The target is ribonuclease VapC from Bacteroidota.

Target sequence: MICLDTSVFIDYFRKKNKERTLLFQLADQRKTFLTTSITKFEVLRGATKAQQFFWETIFGRIEVLPFDDESANIAADIFQKLKSQNKLIGIPDLLIASVAIQHQLPLATLNTREFEKVNDLKLYSN

Starting nanobody, numbered sequentially along its chain: QVQLQESGGGLVQPGGSLRLSCAASGSTFSINLMGWYRQAPGKQRELVAAIEYGDITAYADSVKGRFTISRDNAKNTVYLQMNSLKPEDTAVYYCTAAQYDSTYDYWGQGTQVTVSS

Modelled complex:
Amino acid sequence: MICLDTSVFIDYFRKKNKERTLLFQLADQRKTFLTTSITKFEVLRGATKAQQFFWETIFGRIEVLPFDDESANIAADIFQKLKSQNKLIGIPDLLIASVAIQHQLPLATLNTREFEKVNDLKLYSN
Amino acid sequence: QVQLQESGGGLVQPGGSLRLSCAASGSTFSINLMGWYRQAPGKQRELVAAIEYGDITAYADSVKGRFTISRDNAKNTVYLQMNSLKPEDTAVYYCTAAQYDSTYDYWGQGTQVTVSS
């Protein structure tokens, strides 16, 4: 099972050659996908009415993990660690990482430079 | 900068079929999604079907199994095959197109579909 971040969905939607997208390659390998409520929010907030219906259909087919109290504790720990190391990442990425860590899931992302700073996060290598 | 031209509407009996077409012209290379909305008199416009460039589709529950959306990427044209039509399918059908980063959808002028005895 693989957790997908926002960059994976945006890459798929944006490219006309779907075979070159990470999402297609993972689906071709028959991987089971999950995502986070943070990713769902990030995709939907930038979508038009027609795009929102399309994305809601996609998110109805993929399990969406919530950001909850345990996620918040993990996110706070990650934040303090990165702050002390002067390696802060963006808050949405931090929250996504916390949910993936909570569920012990590898994260697939096109934004590996930011997420590799989070030591407890397992990154999926293709 | 994108113009949408619908065709294929008309009058049909219940149980009949129609095929709608929508051709996109202008700056079409950035279009990632095309679809169909409909609006019956006195009702809000509702989504019918959408298709993204990689052929992933979405349908309203009310039309699943009866309507099929498809596209010809070379012609920037989307089609809506409408089978087993019912009087409640009577509406003006609008083609729409969206680009990835756009906060704006493009809309066609609409084509009337009437399902009546």

All structures and changes in binding described here are computational predictions, unconfirmed by measurement.

## Trial 1: Neighbors in CDR2

The first mutations are E52→Y and Y53→K. Binder E52 hydrogen-bonds to target Y12, rests against Y12 and F54, and forms a salt bridge with K18. Binder Y53 lies against target K16.

The variant scores below the starting design, which remains the current lead. It cannot be placed reliably on the target, so its contacts are unknown. Removing an acid and adding a base near two target lysines is plausibly unfavorable.

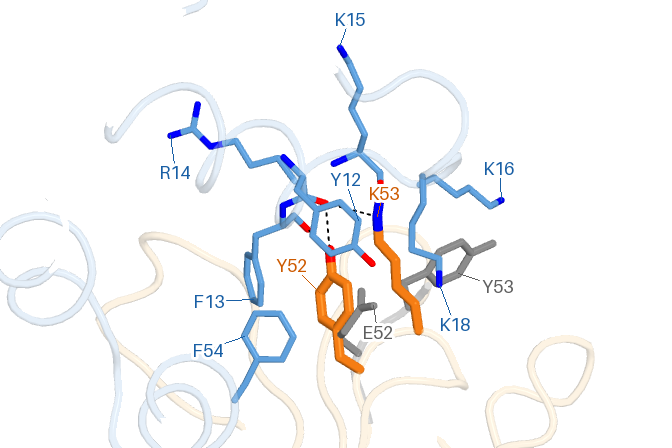
E52→Y and Y53→K near target Y12, K16, K18 and F54, with old side chains gray, new ones orange and target residues blue. Dashes in these pictures mark polar contacts in a single prediction; the discussion ignores those that don't recur across predictions.

## Trial 2: Two threonines

Next come T57→S and T96→E. Binder T57 hydrogen-bonds through its backbone to target R61, while binder T96 only grazes target A50.

This pair ranks far lower than the current lead and yields no dependable model of the complex. Serine could make the same backbone bond, so suspicion falls on the longer, charged glutamate, although neither mutation is tested alone.

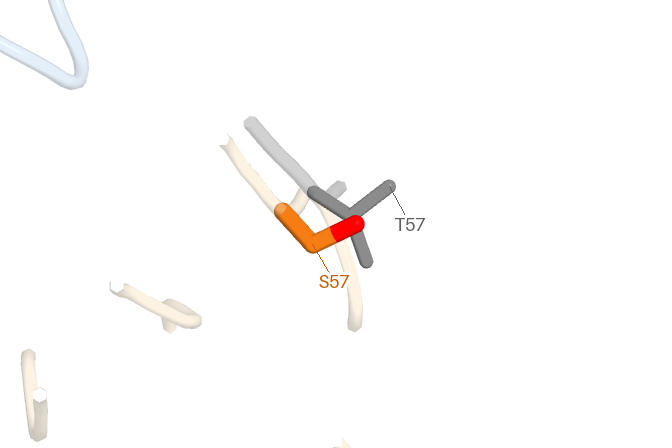
T57→S, with no target residue close enough to be drawn.

## Trial 3: Neighbors in CDR1

N32→R is paired with L33→A. Binder N32 touches target F13 and hydrogen-bonds to its backbone. Binder L33 nestles among target F13, A50, Q51 and F54.

The result scores far below the current lead, and its binding geometry is uncertain. Alanine may leave a hollow in a largely hydrophobic contact, while arginine may be too bulky beside target F13.

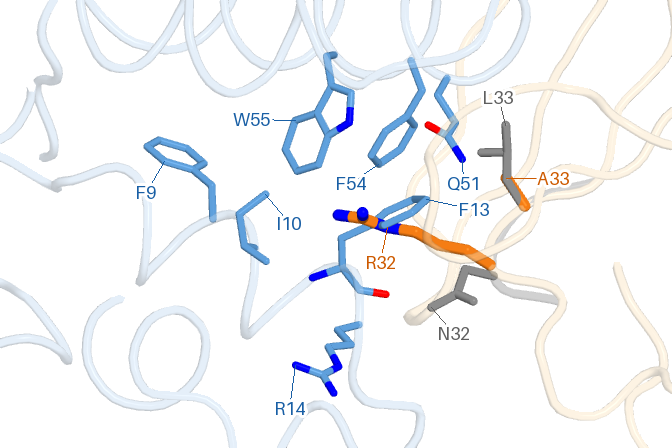
N32→R and L33→A, overlaid on the earlier design's pose, near target F13, Q51 and F54.

## Trial 4: Positions 52 and 102

E52→K reverses the charge that pairs with target K18. It comes with S102→L, at a serine that brushes target T48 and Q51.

The variant ranks far lower than the current lead. No trustworthy complex emerges, but repulsion between the new lysine and target K18 is a reasonable guess. The leucine may add its own cost.

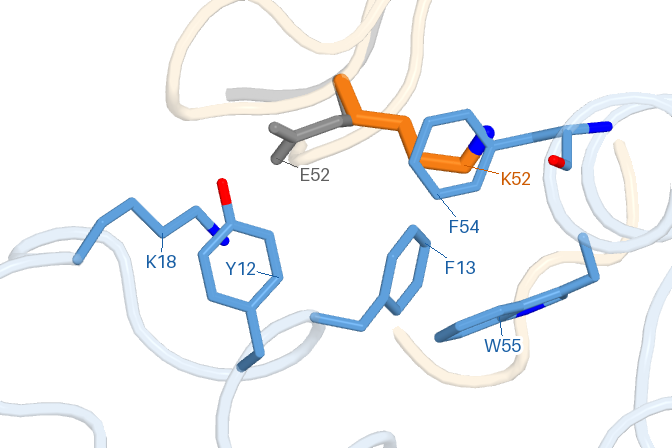
E52→K, overlaid on the earlier design's pose, near target Y12, K18 and F54.

## Trial 5: Positions 53 and 56

Here the mutations are Y53→R and I56→T. The tyrosine leans on target K16, and the isoleucine sits against target Y12, F54 and I58.

Together they score below the current lead, with the new contacts unresolved. Threonine offers that hydrophobic patch less nonpolar surface, and arginine puts positive charge near a lysine. Either could explain the drop.

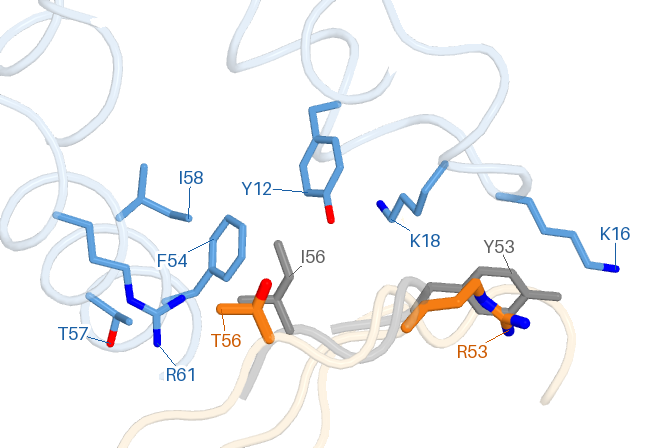
I56→T and Y53→R near target Y12, K16, F54 and I58.

## Trial 6: Across CDR1 and CDR3

This trial combines I31→N, L33→W, Y100→D and D105→I. Binder I31 skims target K16, and binder L33 contacts target F13, A50, Q51 and F54. In CDR3, Y100 lies against target I10, F13 and R14, while D105 touches and hydrogen-bonds to target T48.

The combination ranks far lower than the current lead and has no reliable placement. Tryptophan may crowd its site, aspartate may suit the nonpolar surroundings poorly, and an isoleucine side chain cannot hydrogen-bond. These effects cannot be separated.

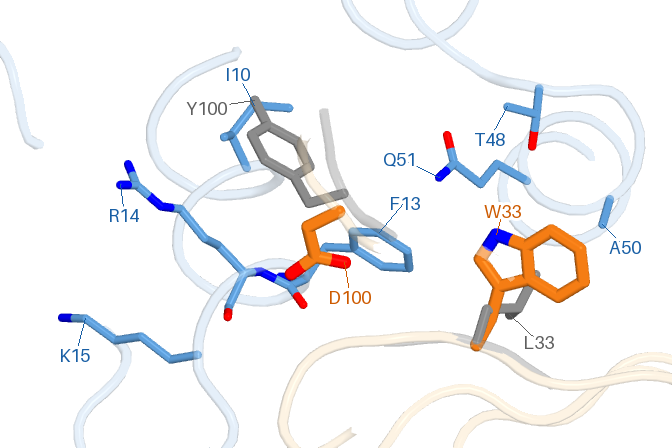
L33→W and Y100→D, overlaid on the earlier design's pose, near target F13, R14, A50 and Q51.

## Trial 7: Positions 32 and 100

N32→I replaces the amide that bonds to the backbone of target F13. Y100→F removes the hydroxyl from the ring touching target I10, F13 and R14.

Against the current lead, this design ranks lower. Its contacts cannot be read with confidence. Branched isoleucine may fit poorly beside target F13, and the hydroxyl's contribution is unclear.

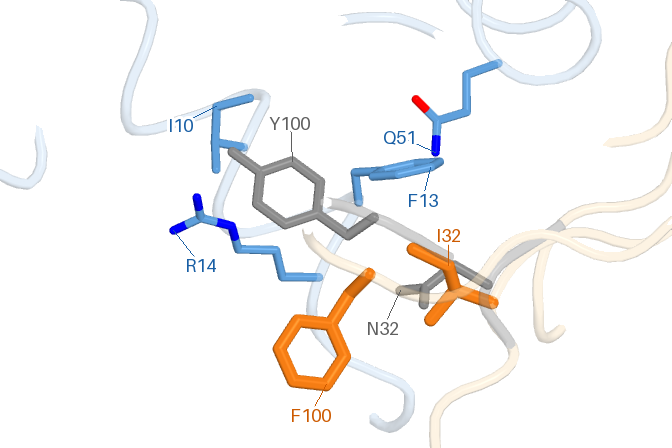
Y100→F and N32→I near target I10, F13, R14 and Q51.

## Trial 8: Positions 32 and 58

N32→S shortens the side chain bonded to target F13, while A58→F enlarges one that meets target F53 and T57.

The variant scores below the current lead, without a well-defined binding mode. Serine may fall short of the target backbone, or a phenyl ring may not fit where a methyl group does.

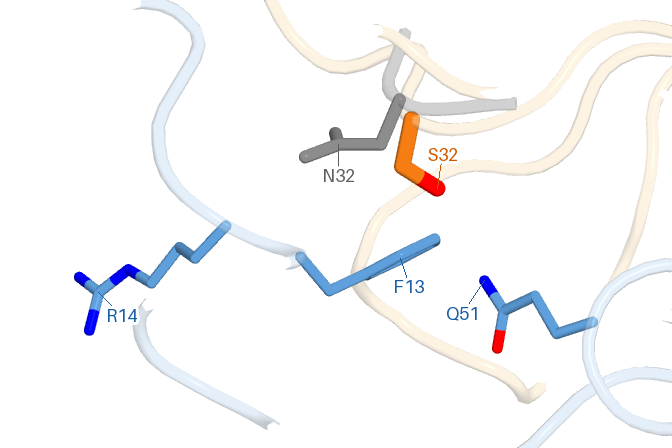
N32→S, overlaid on the earlier design's pose, near target F13, R14 and Q51.

## Trial 9: Positions 29 and 105

F29→R accompanies D105→L. Binder F29 bonds through its backbone to target K16, and binder D105 hydrogen-bonds to target T48.

This design ranks far lower than the current lead, and its position on the target is uncertain. Leucine cannot replace the aspartate's hydrogen bond, and arginine may repel target K16, so both are plausible causes.

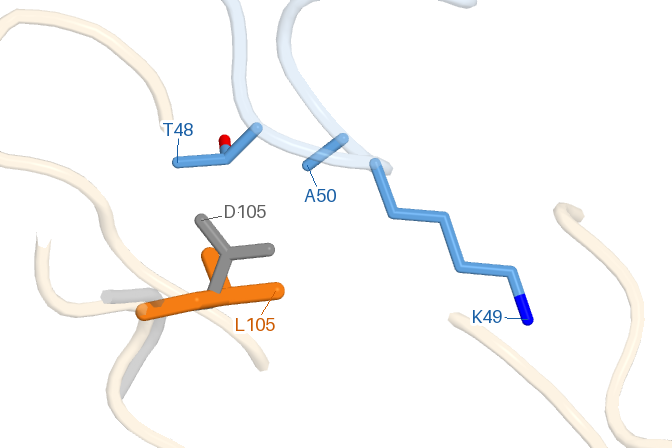
D105→L, overlaid on the earlier design's pose, near target T48, K49 and A50.

## Trial 10: Positions 98 and 100

A98→S and Y100→L both fall in CDR3. The alanine rests on target Q51, and the tyrosine on target I10, F13 and R14.

The pair scores far above the current lead, and both mutations are carried forward. Binder S98 now hydrogen-bonds to target Q51, while L100 keeps contact with target F13 and R14 but not I10. A hydroxyl probably suits the glutamine's amide, and a smaller aliphatic residue may fit more easily than a ring. Neither mutation can be credited alone.

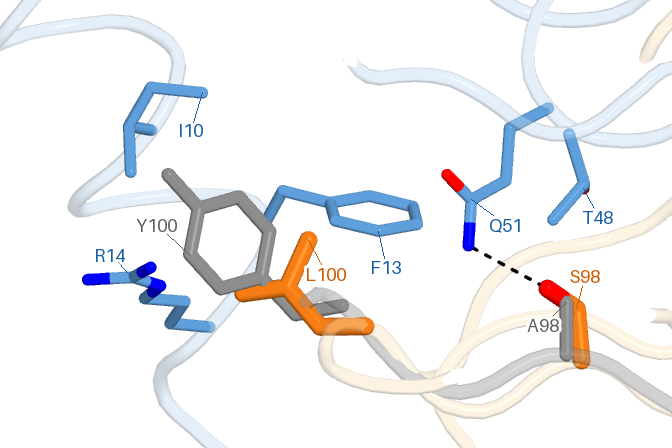
Y100→L and A98→S near target I10, F13, R14 and Q51.

## Trial 11: Positions 29 and 52

F29→S changes the residue whose backbone bonds to target K16. E52→D shortens the acid that contacts target Y12, F54 and K18.

Ranking higher, this variant becomes the current lead. Binder S29 keeps the backbone bond. Binder D52 retains the hydrogen bond to target Y12 and the packing against Y12 and F54, but lacks the salt bridge. Target K18 instead bonds to binder N32.

Elsewhere, binder L47 and S98 gain packing against target A50 and Q51, respectively, while binder Q99 loses its backbone bond to target Q51 and L100 leaves target F13. The shorter acid may let the interface settle differently, and the salt bridge appears dispensable.

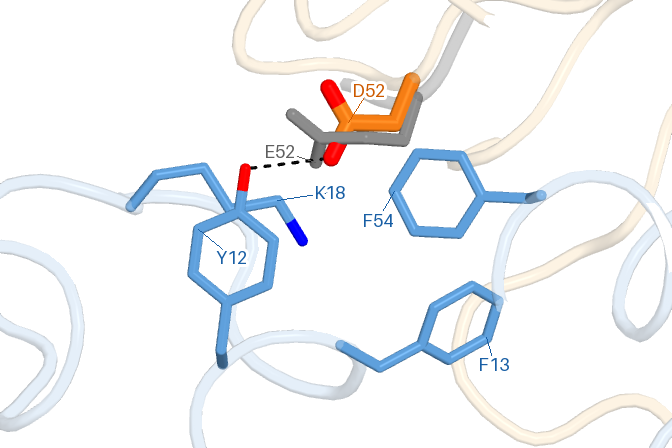
E52→D near target Y12, F13, K18 and F54.

## Trial 12: Positions 57 and 103

The mutations are T57→P and T103→G. The backbone of binder T57 bonds to target R61, and binder T103 makes marginal contact with target T48.

The variant ranks about level with the current lead and is not kept. Binder P57 only grazes target T57, without the R61 bond, and G103 remains peripheral. Binder L100 trades target K16 for F13, and the bonds from binder N32 to target K18 and binder S102 to target Q51 disappear. The contacts do not explain why these losses cost so little.

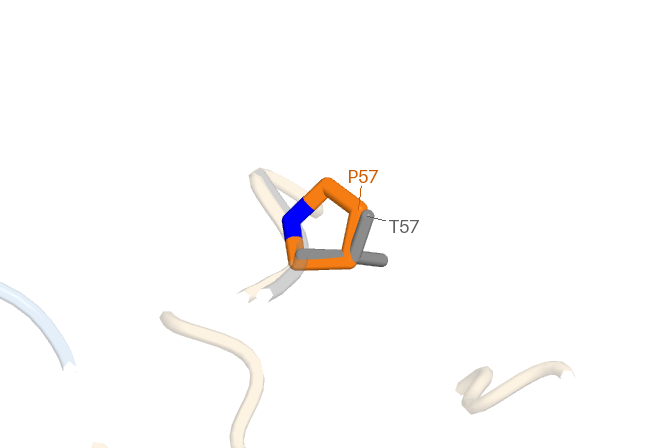
T57→P, with no target residue near enough to appear.

## Trial 13: Positions 52 and 100

D52→M replaces the acid that bonds to target Y12 and touches F54. L100→F puts a ring where leucine meets target R14 and K16.

The design scores far below the current lead. Binder M52 contacts target Y12, F13, K18 and F54 without the hydrogen bond, and F100 spreads over target R14, K15 and K16. Binder Y37 gains contacts with target K49 and A50, but binder S29, L47 and A50 lose contacts with target K16, A50 and F53, respectively. The added packing apparently cannot make up for the missing acid, the bulkier ring, or both.

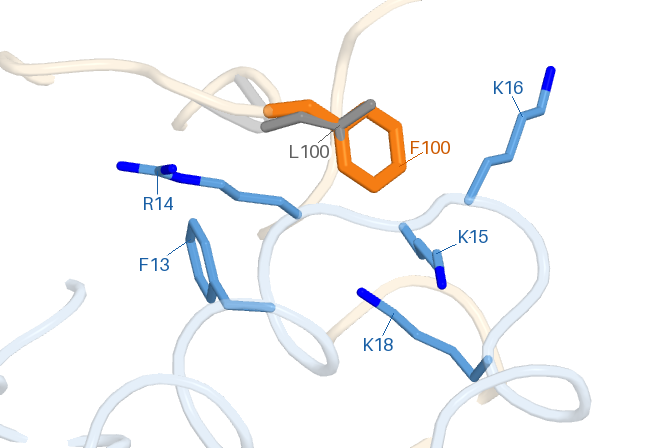
L100→F near target F13, R14, K15 and K16.

## Trial 14: Two glutamines

This trial makes L100→Q and D105→Q. The leucine lies against target R14 and K16. The aspartate hydrogen-bonds to target T48 and the backbone of target A50.

It ranks far lower than the current lead, leaving no credible model of the contacts. A neutral amide may accept those bonds less well than a carboxylate, and position 100 may prefer a nonpolar side chain.

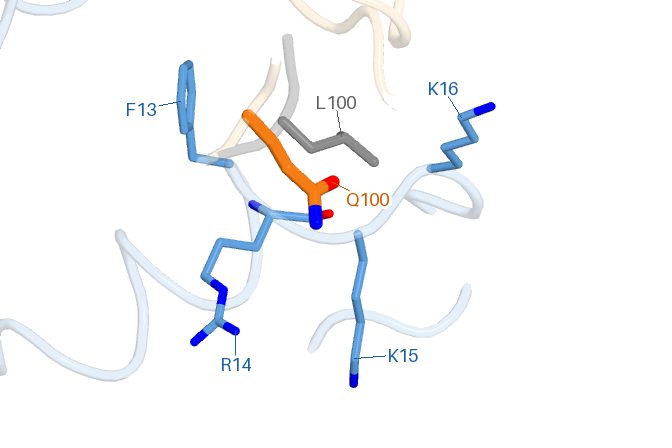
L100→Q near target F13, R14, K15 and K16.

## Trial 15: Across all three loops

S30→G, N32→A, T57→P and L100→A arrive together. Binder S30 has no steady partner, while N32 bonds to target K18 and the F13 backbone. Binder T57 bonds to target R61, and L100 touches target R14 and K16.

The set scores above the current lead and replaces it. Binder A32 and A100 both contact target F13, with A100 also touching target R14. Binder G30 brushes target K16, and P57 keeps the backbone bond to target R61 this time. At target Q51, a backbone bond from binder Q99 replaces one from S102, and S98 loses its packing.

Small nonpolar residues may let both loops close around target F13. Proline brings no evident gain in trial 12, which hints that the other mutations matter more, though none is isolated.

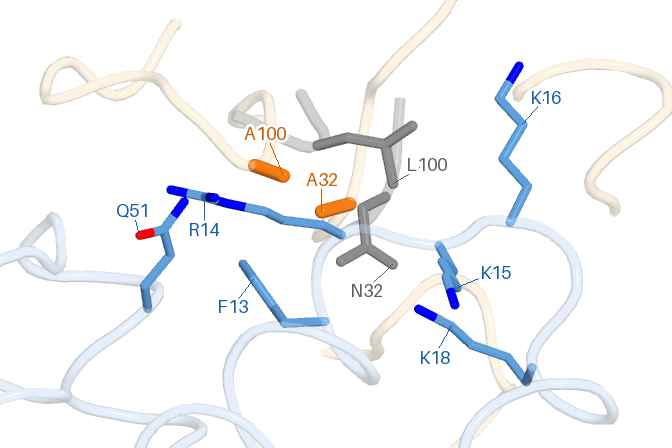
L100→A and N32→A near target F13, R14, K16 and K18.

## Trial 16: Positions 102 and 104

S102→L and Y104→K alter the interface's edge. The serine lightly touches target G46, T48 and Q51, and the tyrosine skims target T48.

The variant ranks lower than the current lead. Binder L102 and K104 only graze target Q51 and T48, respectively. Binder L33 gains contact with target F13, while S98 exchanges its hydrogen bond to target Q51 for simple packing. That lost bond may account for the decline.

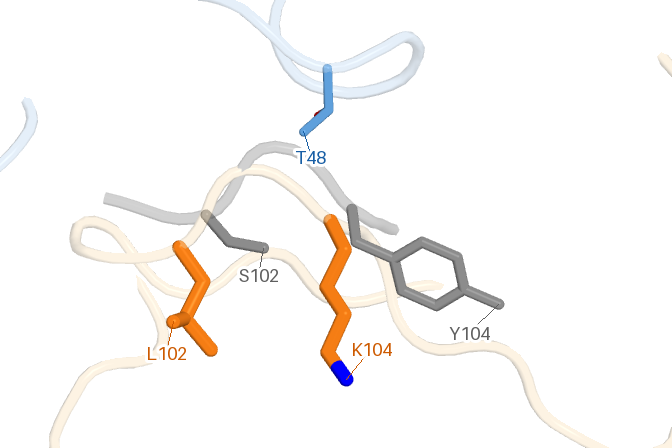
S102→L and Y104→K beside target T48.

## The resulting design

The best design overall comes from trial 15 and ranks far higher than the start. It carries F29→S, S30→G, N32→A, E52→D, T57→P, A98→S and Y100→A.

Final sequence: QVQLQESGGGLVQPGGSLRLSCAASGSTSGIALMGWYRQAPGKQRELVAAIDYGDIPAYADSVKGRFTISRDNAKNTVYLQMNSLKPEDTAVYYCTASQADSTYDYWGQGTQVTVSS

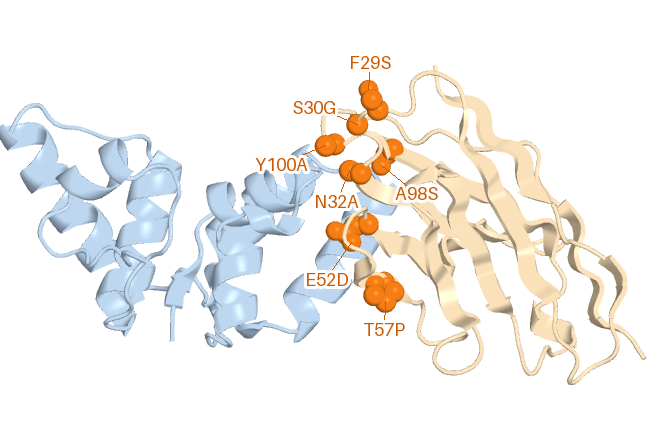
The final complex, with the target pale blue, the binder pale orange and side chains that differ from the start as orange spheres.

The predictions favor a binder that covers the target's aromatic residues with modestly sized nonpolar side chains. Binder L33 and I56 meet target F54, while binder L47, A50, A58 and A60 surround target F53. Alanines at binder positions 32 and 100 sit against target F13.

Around this core, the favored polar groups are short. Binder D52 bonds to target Y12, binder S98 and the Q99 backbone to target Q51, and binder D105 to target T48 and the K49 and A50 backbone. Binder D101 forms a salt bridge with target R14. Binder Y53 against target K16 and the P57 backbone bond to target R61 complete the interface.

Because mutations are always tested in groups, the warnings are inferences. The predictions favor keeping the acids at binder positions 52 and 105 and the leucine at 33, while avoiding positive charge at 29, 52 and 53, bulk at 32 and 58, and aromatic or polar side chains at 100.